Interviewer: The target is a calcium-binding protein from Thermoleptolyngbya oregonensis: MVGGPGDDVLRGGPGRDTFHLNAPGQGIDQINDFTPGVDRLRIAASDFENFQSAGPLQANRFAVGVAARTPLHRIIYNPLNGDLLYDANGSGDGVGAVQIAILPRNLSLSHSDILVM

The starting binder is an antibody Fv: VH: DVQLQESGPSLVKPSQTLSLTCSVTGDSVTSKVWSWIRKFPGNRLEYMGFVVPSGKPVYNPSLKSRISITRDTSKNQYYLDLNSVTTEDTATYYCANDEGDYWGQGTLVTVSA VL: DIVLTQSPATLSVTPGNSVSLSCRASQSVDFELHWYQQKSHESPRLLIKYASTRASGIPSRFSGSGSGTDFTLSINSVETEDFGMYFCQQDHDLPKTFGGGTKLEIK

Backbone model:
Amino acid sequence: MVGGPGDDVLRGGPGRDTFHLNAPGQGIDQINDFTPGVDRLRIAASDFENFQSAGPLQANRFAVGVAARTPLHRIIYNPLNGDLLYDANGSGDGVGAVQIAILPRNLSLSHSDILVM
Amino acid sequence: DVQLQESGPSLVKPSQTLSLTCSVTGDSVTSKVWSWIRKFPGNRLEYMGFVVPSGKPVYNPSLKSRISITRDTSKNQYYLDLNSVTTEDTATYYCANDEGDYWGQGTLVTVSA
Amino acid sequence: DIVLTQSPATLSVTPGNSVSLSCRASQSVDFELHWYQQKSHESPRLLIKYASTRASGIPSRFSGSGSGTDFTLSINSVETEDFGMYFCQQDHDLPKTFGGGTKLEIK
Repeated sequence: MVGGPGDDVLRGGPGRDTFHLNAPGQGIDQINDFTPGVDRLRIAASDFENFQSAGPLQANRFAVGVAARTPLHRIIYNPLNGDLLYDANGSGDGVGAVQIAILPRNLSLSHSDILVM
Repeated sequence: DVQLQESGPSLVKPSQTLSLTCSVTGDSVTSKVWSWIRKFPGNRLEYMGFVVPSGKPVYNPSLKSRISITRDTSKNQYYLDLNSVTTEDTATYYCANDEGDYWGQGTLVTVSA
Repeated sequence: DIVLTQSPATLSVTPGNSVSLSCRASQSVDFELHWYQQKSHESPRLLIKYASTRASGIPSRFSGSGSGTDFTLSINSVETEDFGMYFCQQDHDLPKTFGGGTKLEIK
């Protein structure tokens, strides 16, 4: 599923859907139905500073909560409000987190649901 | 350290239900996607289905009317039930995590009169 | 269903030589292609994930390449412990599917 630039509302169908997320600052897509373990979120590595090679998001790059807690965190999911954030330097200096999508609240979202390519 | 162990009967009669258990240690059955895979005689592998953290199962359509994957969070186990088996269901059955890092040892189930 | 076609079906090699195993998908699977080794009486062992990333503990003589529909597993300087079956598996579309395998055997 690709929403294109700007803020889009996306809905998956039955089966496995892959939602391509915009680069930071290129719009915040709202994904209304997402099944962890079945559906995938996909980010382009070049849009996200090539923080890792192609593959599922590494576990040390992902945080569940309101903000990054380590300098390695890059993608943050807040289950209370559904926000998906990108933080270019994690808990480090000088860079605030940028929202890249809004997902359903209370997902059991895991690093393996996010693909970096 | 994650470990998986299949258990269940090694012999099942045609038309019966094949029931297997995967015991998970070192991780929660609710924290990952957990899968059942089988290998037929002749080295053909088939991905049967999986259960996601929410408990929702997803099945290979070729098995949909016959397969059930469930779990018991208090025992940290997940299960395979395959109904109405025939001799064509003779295979080695594996439990595994979806990413494929951890596999059980496999259990051969023979379907024979 | 996505069909994965592995070639050759059997590959005979003298230890010390290098080999390449092919996996071709019936439609694009992007990079969501994994390689497994299975020796007799053992469970499958993940070798390469996402086309090119070695799984933990896998020797550097194993490497993977490709994207889309054409994928290669390379084994540099085959060792006697490497003989057995090799399967590719796609994780792009449901149902997940395996290739038919390549048997690597001693020449």

Where do they meet?

Designer: The heavy chain, H:, rests on the target's Gly37 and Val38 loop. The light chain, L:, faces Arg16, Arg40, Arg42, Met117 and the loop from Ala54 to Pro56. Unprefixed residues are the target's, and numbering is sequential along each chain. Nothing here is measured: structures and outcomes alike are computed.

Interviewer: The first trial pairs H:V52H with L:L94R. H:Val52 packs on Gly37, and L:Leu94 on Arg16. Is the variant expected to keep, gain or lose binding?

Designer: Likely to gain, and it becomes the parent sequence. H:His52 lies against Pro36, Gly37 and Asp113, hydrogen-bonding to that aspartate, while L:Arg94 only grazes Arg16 and Val38. The pose shifts, giving H:Ser31 a backbone hydrogen bond to His111 and separating L:Lys96 from the like-charged Arg16. Histidine's reach and polarity probably help, though neither mutation is tested alone.

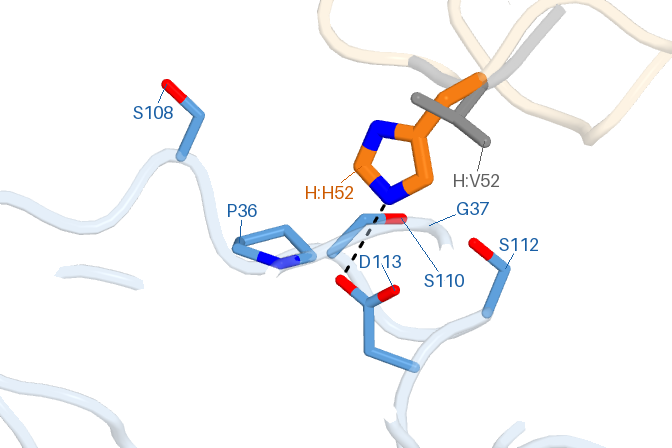
H:V52H near Pro36, Gly37 and Asp113, with the old binder laid onto the new pose; old side chains are gray, new ones orange and target residues blue. These views use one predicted model apiece and draw its polar contacts as dashes; only those that persist from model to model count as bonds in the text.

Interviewer: L:Asp30 salt-bridges Arg42, L:Tyr50 covers Ala54 to Pro56 plus Leu115 and Met117, and L:Arg94 brushes Arg16 and Val38. Is L:D30G with L:Y50F and L:R94Y an upgrade or a downgrade?

Designer: A large predicted downgrade, with no reliable pose. Glycine cannot pair with Arg42, which may contribute.

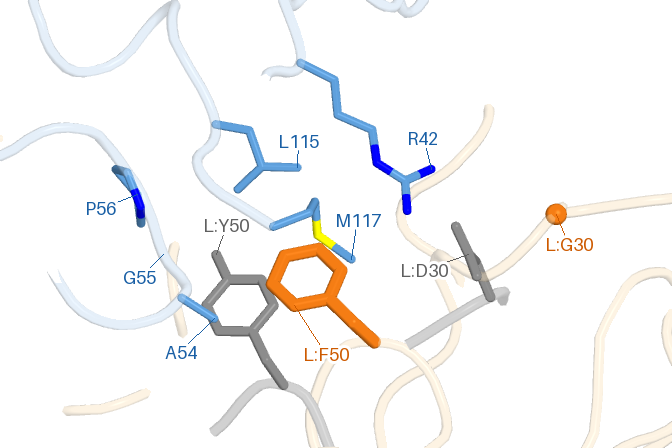
L:Y50F and L:D30G with Arg42, Ala54, Pro56 and Met117.

Interviewer: L:Asp91 makes a backbone hydrogen bond to Arg16. Should I expect L:D91S, with L:Y50D and L:R94P at those same positions, to leave binding intact or change it?

Designer: Expect a change, much for the worse. The complex cannot be placed confidently. Swapping an aromatic ring for a charge on that largely nonpolar patch is one plausible cause.

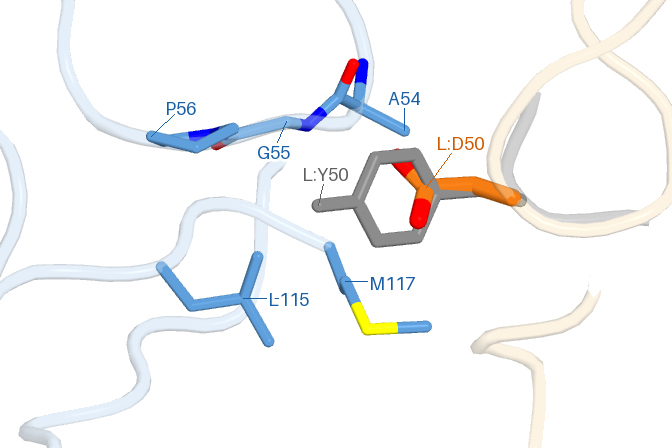
L:Y50D by Ala54, Pro56 and Leu115, laid onto the earlier pose.

Interviewer: H:Ser31 bonds to His111, and H:His52 to Asp113. My colleague thinks H:S31Q with H:H52K binds more poorly than the parent sequence. True?

Designer: Yes, far more poorly in the prediction, with no dependable pose. Lysine could pair with Asp113, but may not replace the ring's fit against Pro36 and Gly37.

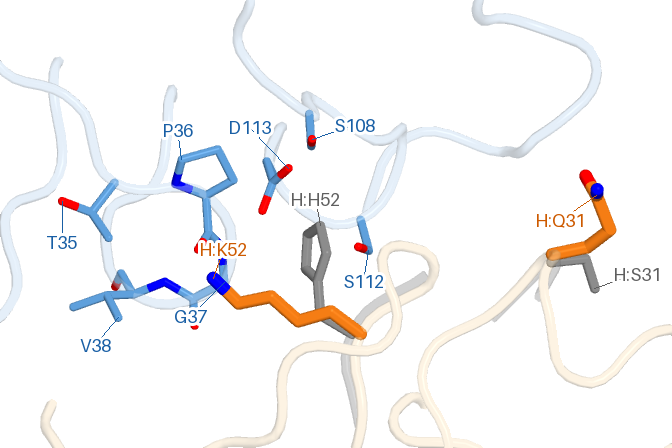
H:H52K and H:S31Q near Pro36, Gly37 and Asp113, laid onto the earlier pose.

Interviewer: H:Glu99 packs on Pro56. Would ordering H:E99K, with H:S31D and L:D91N at the His111 and Arg16 contacts, give me a better binder?

Designer: No, a much worse one is predicted, and its placement is uncertain. Removing acids from a binder facing several arginines may be costly.

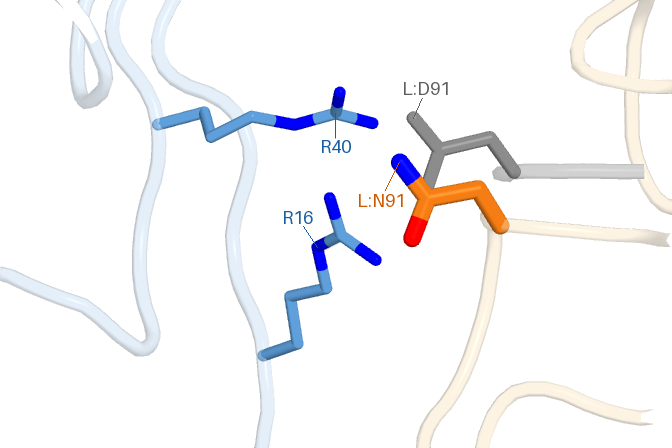
L:D91N with Arg16 and Arg40.

Interviewer: Besides H:Ser31 at His111, H:Val33 skims Ser112 and H:Pro53 packs on Ser110. What do H:S31I, H:V33Q and H:P53Q together do to binding?

Designer: They strengthen predicted binding, and all carry forward. H:Ile31 keeps the backbone bond, H:Gln33 packs on Ser112, and H:Gln53 hydrogen-bonds to Ser110, His111 and Ser112. Glutamine's amide donates and accepts hydrogen bonds, which plausibly suits this polar stretch, but the credit is shared.

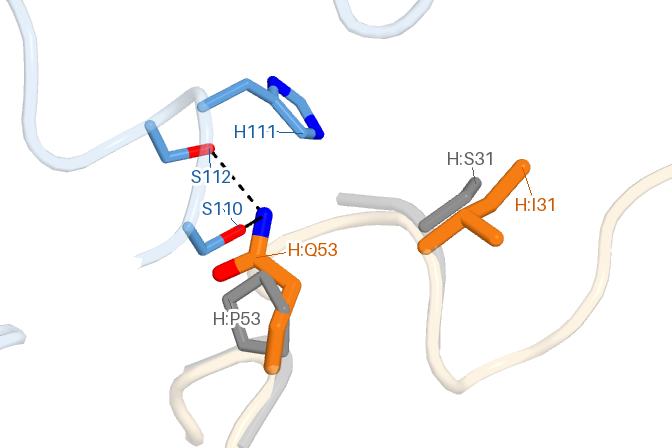
H:P53Q and H:S31I with Ser110, His111 and Ser112.

Interviewer: L:Glu32 salt-bridges Arg40 and touches Met117, while L:Asp91 bonds to Arg16. Should L:E32D with L:D91G keep, gain or lose binding?

Designer: Likely to lose. L:Asp32 keeps the salt bridge but misses Met117. L:Gly91 makes its backbone bond to Arg40 instead, and L:His92 gains one there. These apparently don't repay the shorter reach and lost charge.

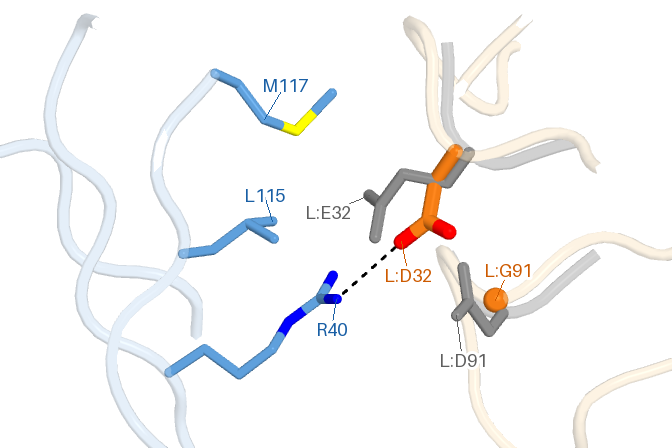
L:E32D and L:D91G with Arg40, Leu115 and Met117.

Interviewer: L:Tyr50 still spans its patch, and L:Arg94 now packs on Arg16. Is L:Y50L with L:R94Y an upgrade or a downgrade?

Designer: A steep downgrade, as modelled. L:Leu50 retains Ala54, Leu115 and Met117 but loses Gly55 and Pro56. L:Tyr94 hardly reaches Arg16, and L:Glu32 leaves Met117. Although L:Asp91 gains a salt bridge to Arg16, the lost packing seems to matter more.

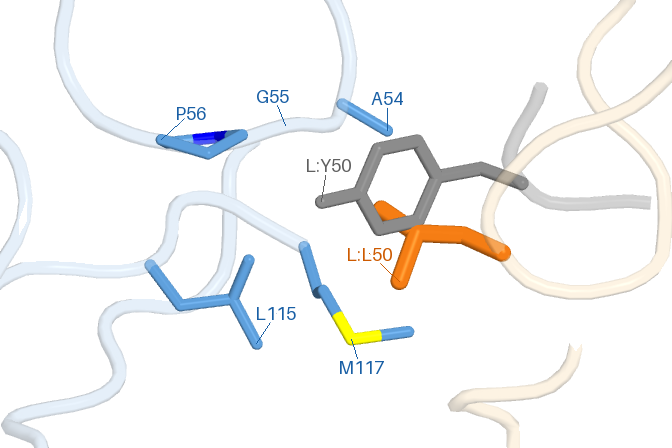
L:Y50L with Ala54, Gly55, Pro56, Leu115 and Met117.

Interviewer: H:Gln53 bonds along Ser110 to Ser112, and L:Arg94 leans on Arg16. Would H:Q53S with L:R94W leave binding intact or change it?

Designer: Change it, with a sharp predicted fall. H:Ser53 bonds only to Ser110, and L:Trp94 just skims Arg16. H:Gln33 gains a hydrogen bond to Ser112, and L:Asp91 salt bridges to Arg16 and Arg40, so contacts explain this only partly. Serine may simply be too short.

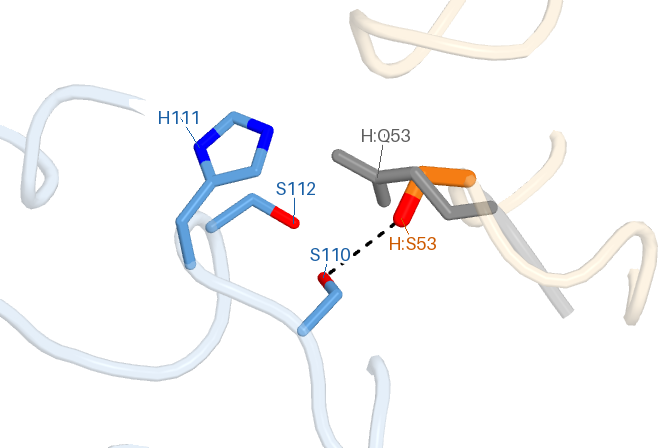
H:Q53S with Ser110, His111 and Ser112.

Interviewer: L:D30S and L:Y50F alter the Arg42 salt bridge and the ring over Pro56. Is my colleague right that this variant binds more poorly?

Designer: Yes, according to the prediction. L:Phe50 preserves tyrosine's packing, whereas L:Ser30 loses Arg42 and merely grazes Met117. That points to the missing charge, without clearing the missing hydroxyl.

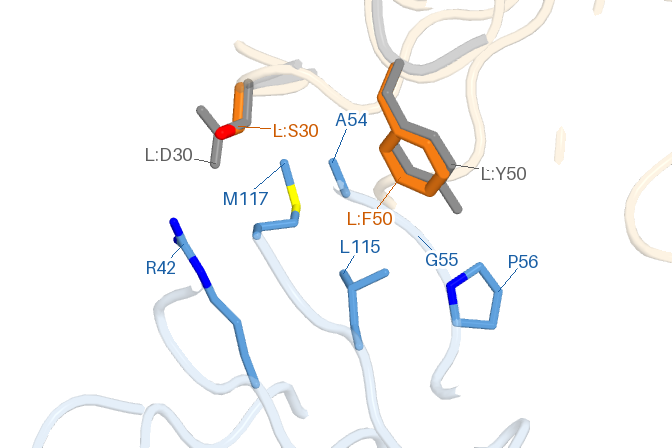
L:Y50F and L:D30S with Arg42, Pro56, Leu115 and Met117.

Interviewer: H:Ser54 lightly touches Ser108. Would ordering H:S54K, with H:H52N at Asp113 and L:Y50H over Pro56, give me a better binder?

Designer: No, it is computed to be far worse, with no trustworthy pose. Asparagine and histidine are smaller than the residues they replace, so both may cover less surface.

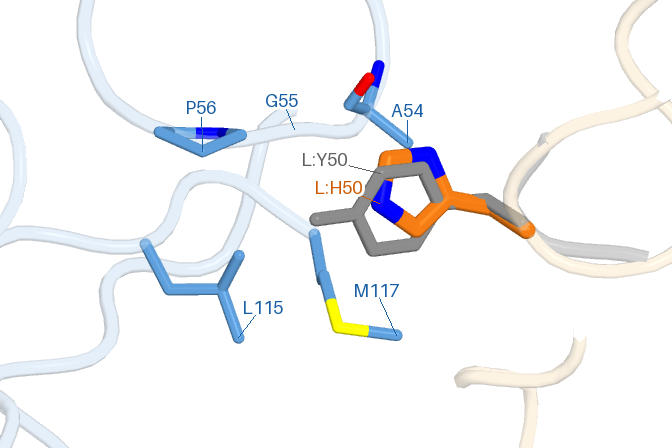
L:Y50H by Ala54, Pro56 and Leu115, laid onto the earlier pose.

Interviewer: H:Glu99 contacts Pro56, L:Phe31 contacts Met117, and L:Glu32 holds Arg40 and Met117. What do H:E99T, L:F31D and L:E32Y do to binding?

Designer: They greatly weaken predicted binding, leaving the pose unresolved. Tyrosine cannot form the salt bridge and aspartate is a poor partner for methionine; either could hurt.

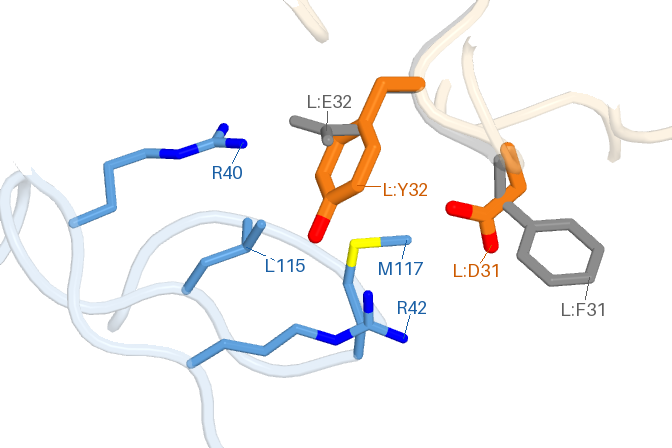
L:E32Y and L:F31D near Arg40 and Met117, laid onto the earlier pose.

Interviewer: H:His52 bonds to Asp113, and L:Asp30 pairs with Arg42. Is H:H52D with L:D30E expected to keep, gain or lose binding?

Designer: Likely to lose heavily, and no convincing pose emerges. L:Glu30 conserves the charge, so I suspect H:Asp52, which would put an acid beside Asp113.

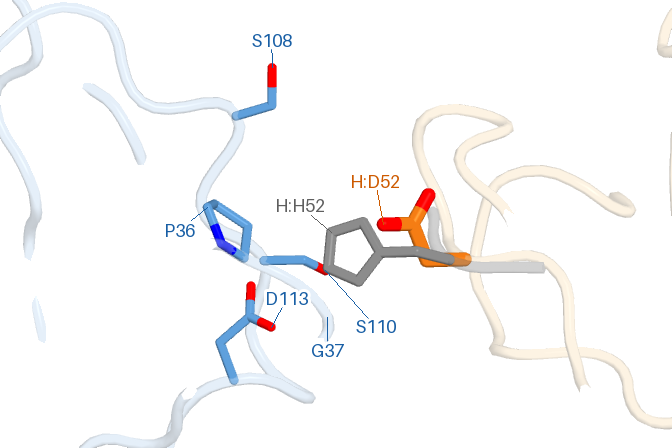
H:H52D near Pro36, Gly37 and Asp113, laid onto the earlier pose.

Interviewer: H:Phe50 packs on Gly37, and L:Phe31 on Met117. Is H:F50K with L:F31I an upgrade or a downgrade?

Designer: A predicted upgrade, and both join the parent sequence. H:Lys50 still packs on Gly37 and now hydrogen-bonds to its backbone, while L:Ile31 keeps Met117. H:Val58 also gains Val38, L:Asp30 gains Met117, and L:Asp91 salt-bridges Arg16. Glycine leaves its backbone accessible, so lysine's amine may suit it, though the isoleucine could contribute too.

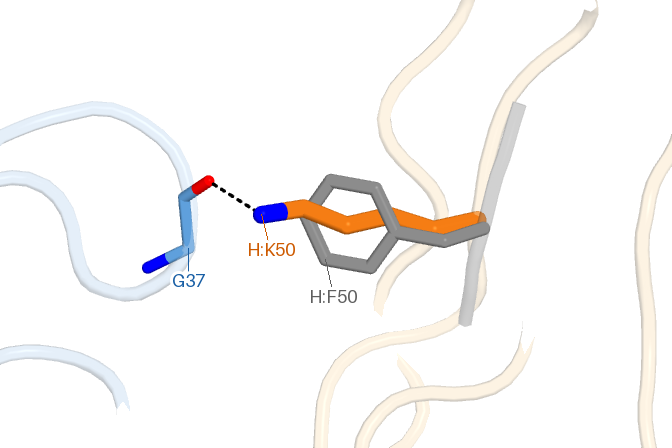
H:F50K with Gly37.

Interviewer: H:Glu99 sits on Pro56, and L:Glu32 on Arg40 and Met117. Should H:E99D with L:E32R leave binding intact or change it?

Designer: The model has it changing drastically for the worse, without a credible pose. Arginine would face Arg40 with like charge, a likely source of repulsion.

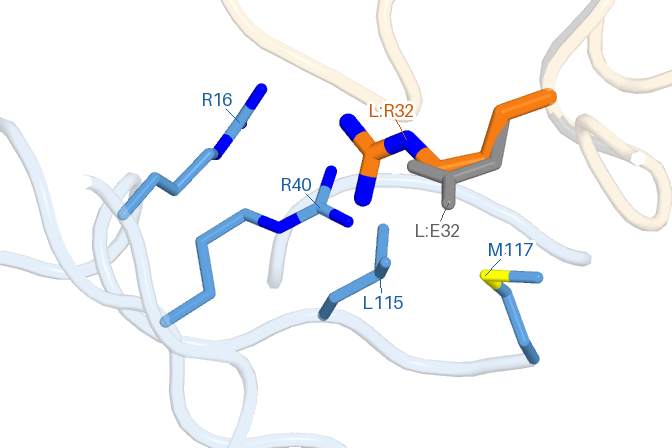
L:E32R near Arg16, Arg40 and Met117, laid onto the earlier pose.

Interviewer: H:Ile31 makes the backbone bond to His111, and H:Val58 packs on Gly37 and Val38. My colleague thinks H:I31L with H:V58P binds more poorly. Does it?

Designer: Yes, it is predicted to be much weaker, with no settled pose. Proline might distort the backbone supporting that packing, but the leucine cannot be excluded.

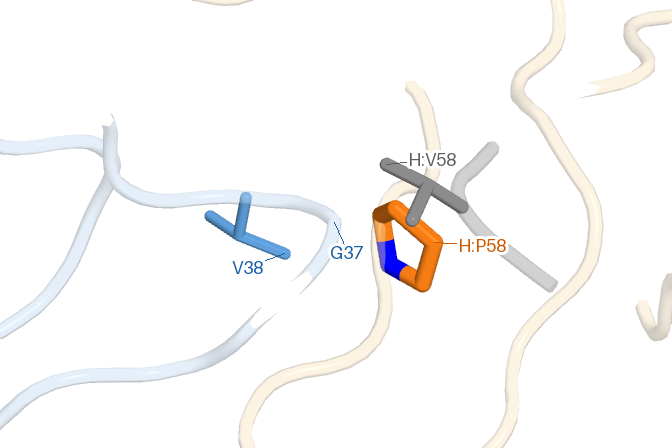
H:V58P with Gly37 and Val38.

Interviewer: Which design comes out best?

Designer: The one carrying H:S31I, H:V33Q, H:F50K, H:V52H, H:P53Q, L:F31I and L:L94R, with a confident interface and far better predicted binding than the start: VH: DVQLQESGPSLVKPSQTLSLTCSVTGDSVTIKQWSWIRKFPGNRLEYMGKVHQSGKPVYNPSLKSRISITRDTSKNQYYLDLNSVTTEDTATYYCANDEGDYWGQGTLVTVSA VL: DIVLTQSPATLSVTPGNSVSLSCRASQSVDIELHWYQQKSHESPRLLIKYASTRASGIPSRFSGSGSGTDFTLSINSVETEDFGMYFCQQDHDRPKTFGGGTKLEIK

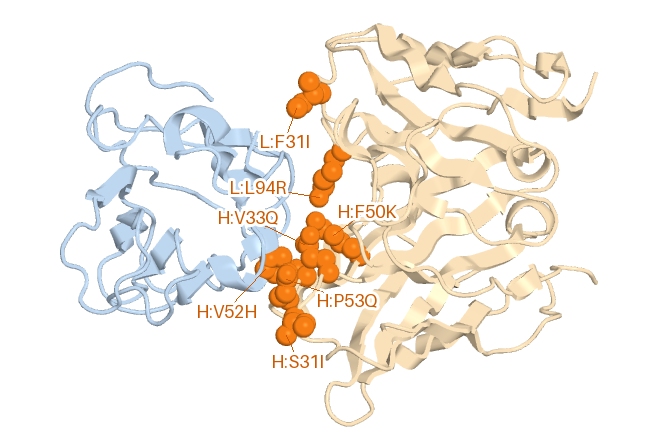
The final complex, target pale blue and binder pale orange, with side chains that differ from the start as orange spheres.

Interviewer: What does this target want from a binder?

Designer: The predictions favor acids at L:30, L:32 and L:91 facing Arg42, Arg40 and Arg16, with glutamate's length at L:32. They favor tyrosine at L:50 across Ala54 to Pro56 and Leu115, a nonpolar L:31 on Met117, and arginine at L:94 packing on Arg16 and Val38.

On the heavy chain, they favor hydrogen-bonding side chains with reach: lysine at H:50 for the Gly37 backbone, histidine at H:52 for Asp113, and glutamine at H:53 for His111 and Ser112. H:Gln33, H:Val58 and H:Glu99 add packing, and H:Ile31 a backbone bond.

Since mutations always come in groups, individual preferences are inferences. The predictions argue against removing or reversing the light chain's acidic contacts, placing an acid beside Asp113, shrinking L:50 or H:53, and putting aromatics at L:94 or proline at H:58.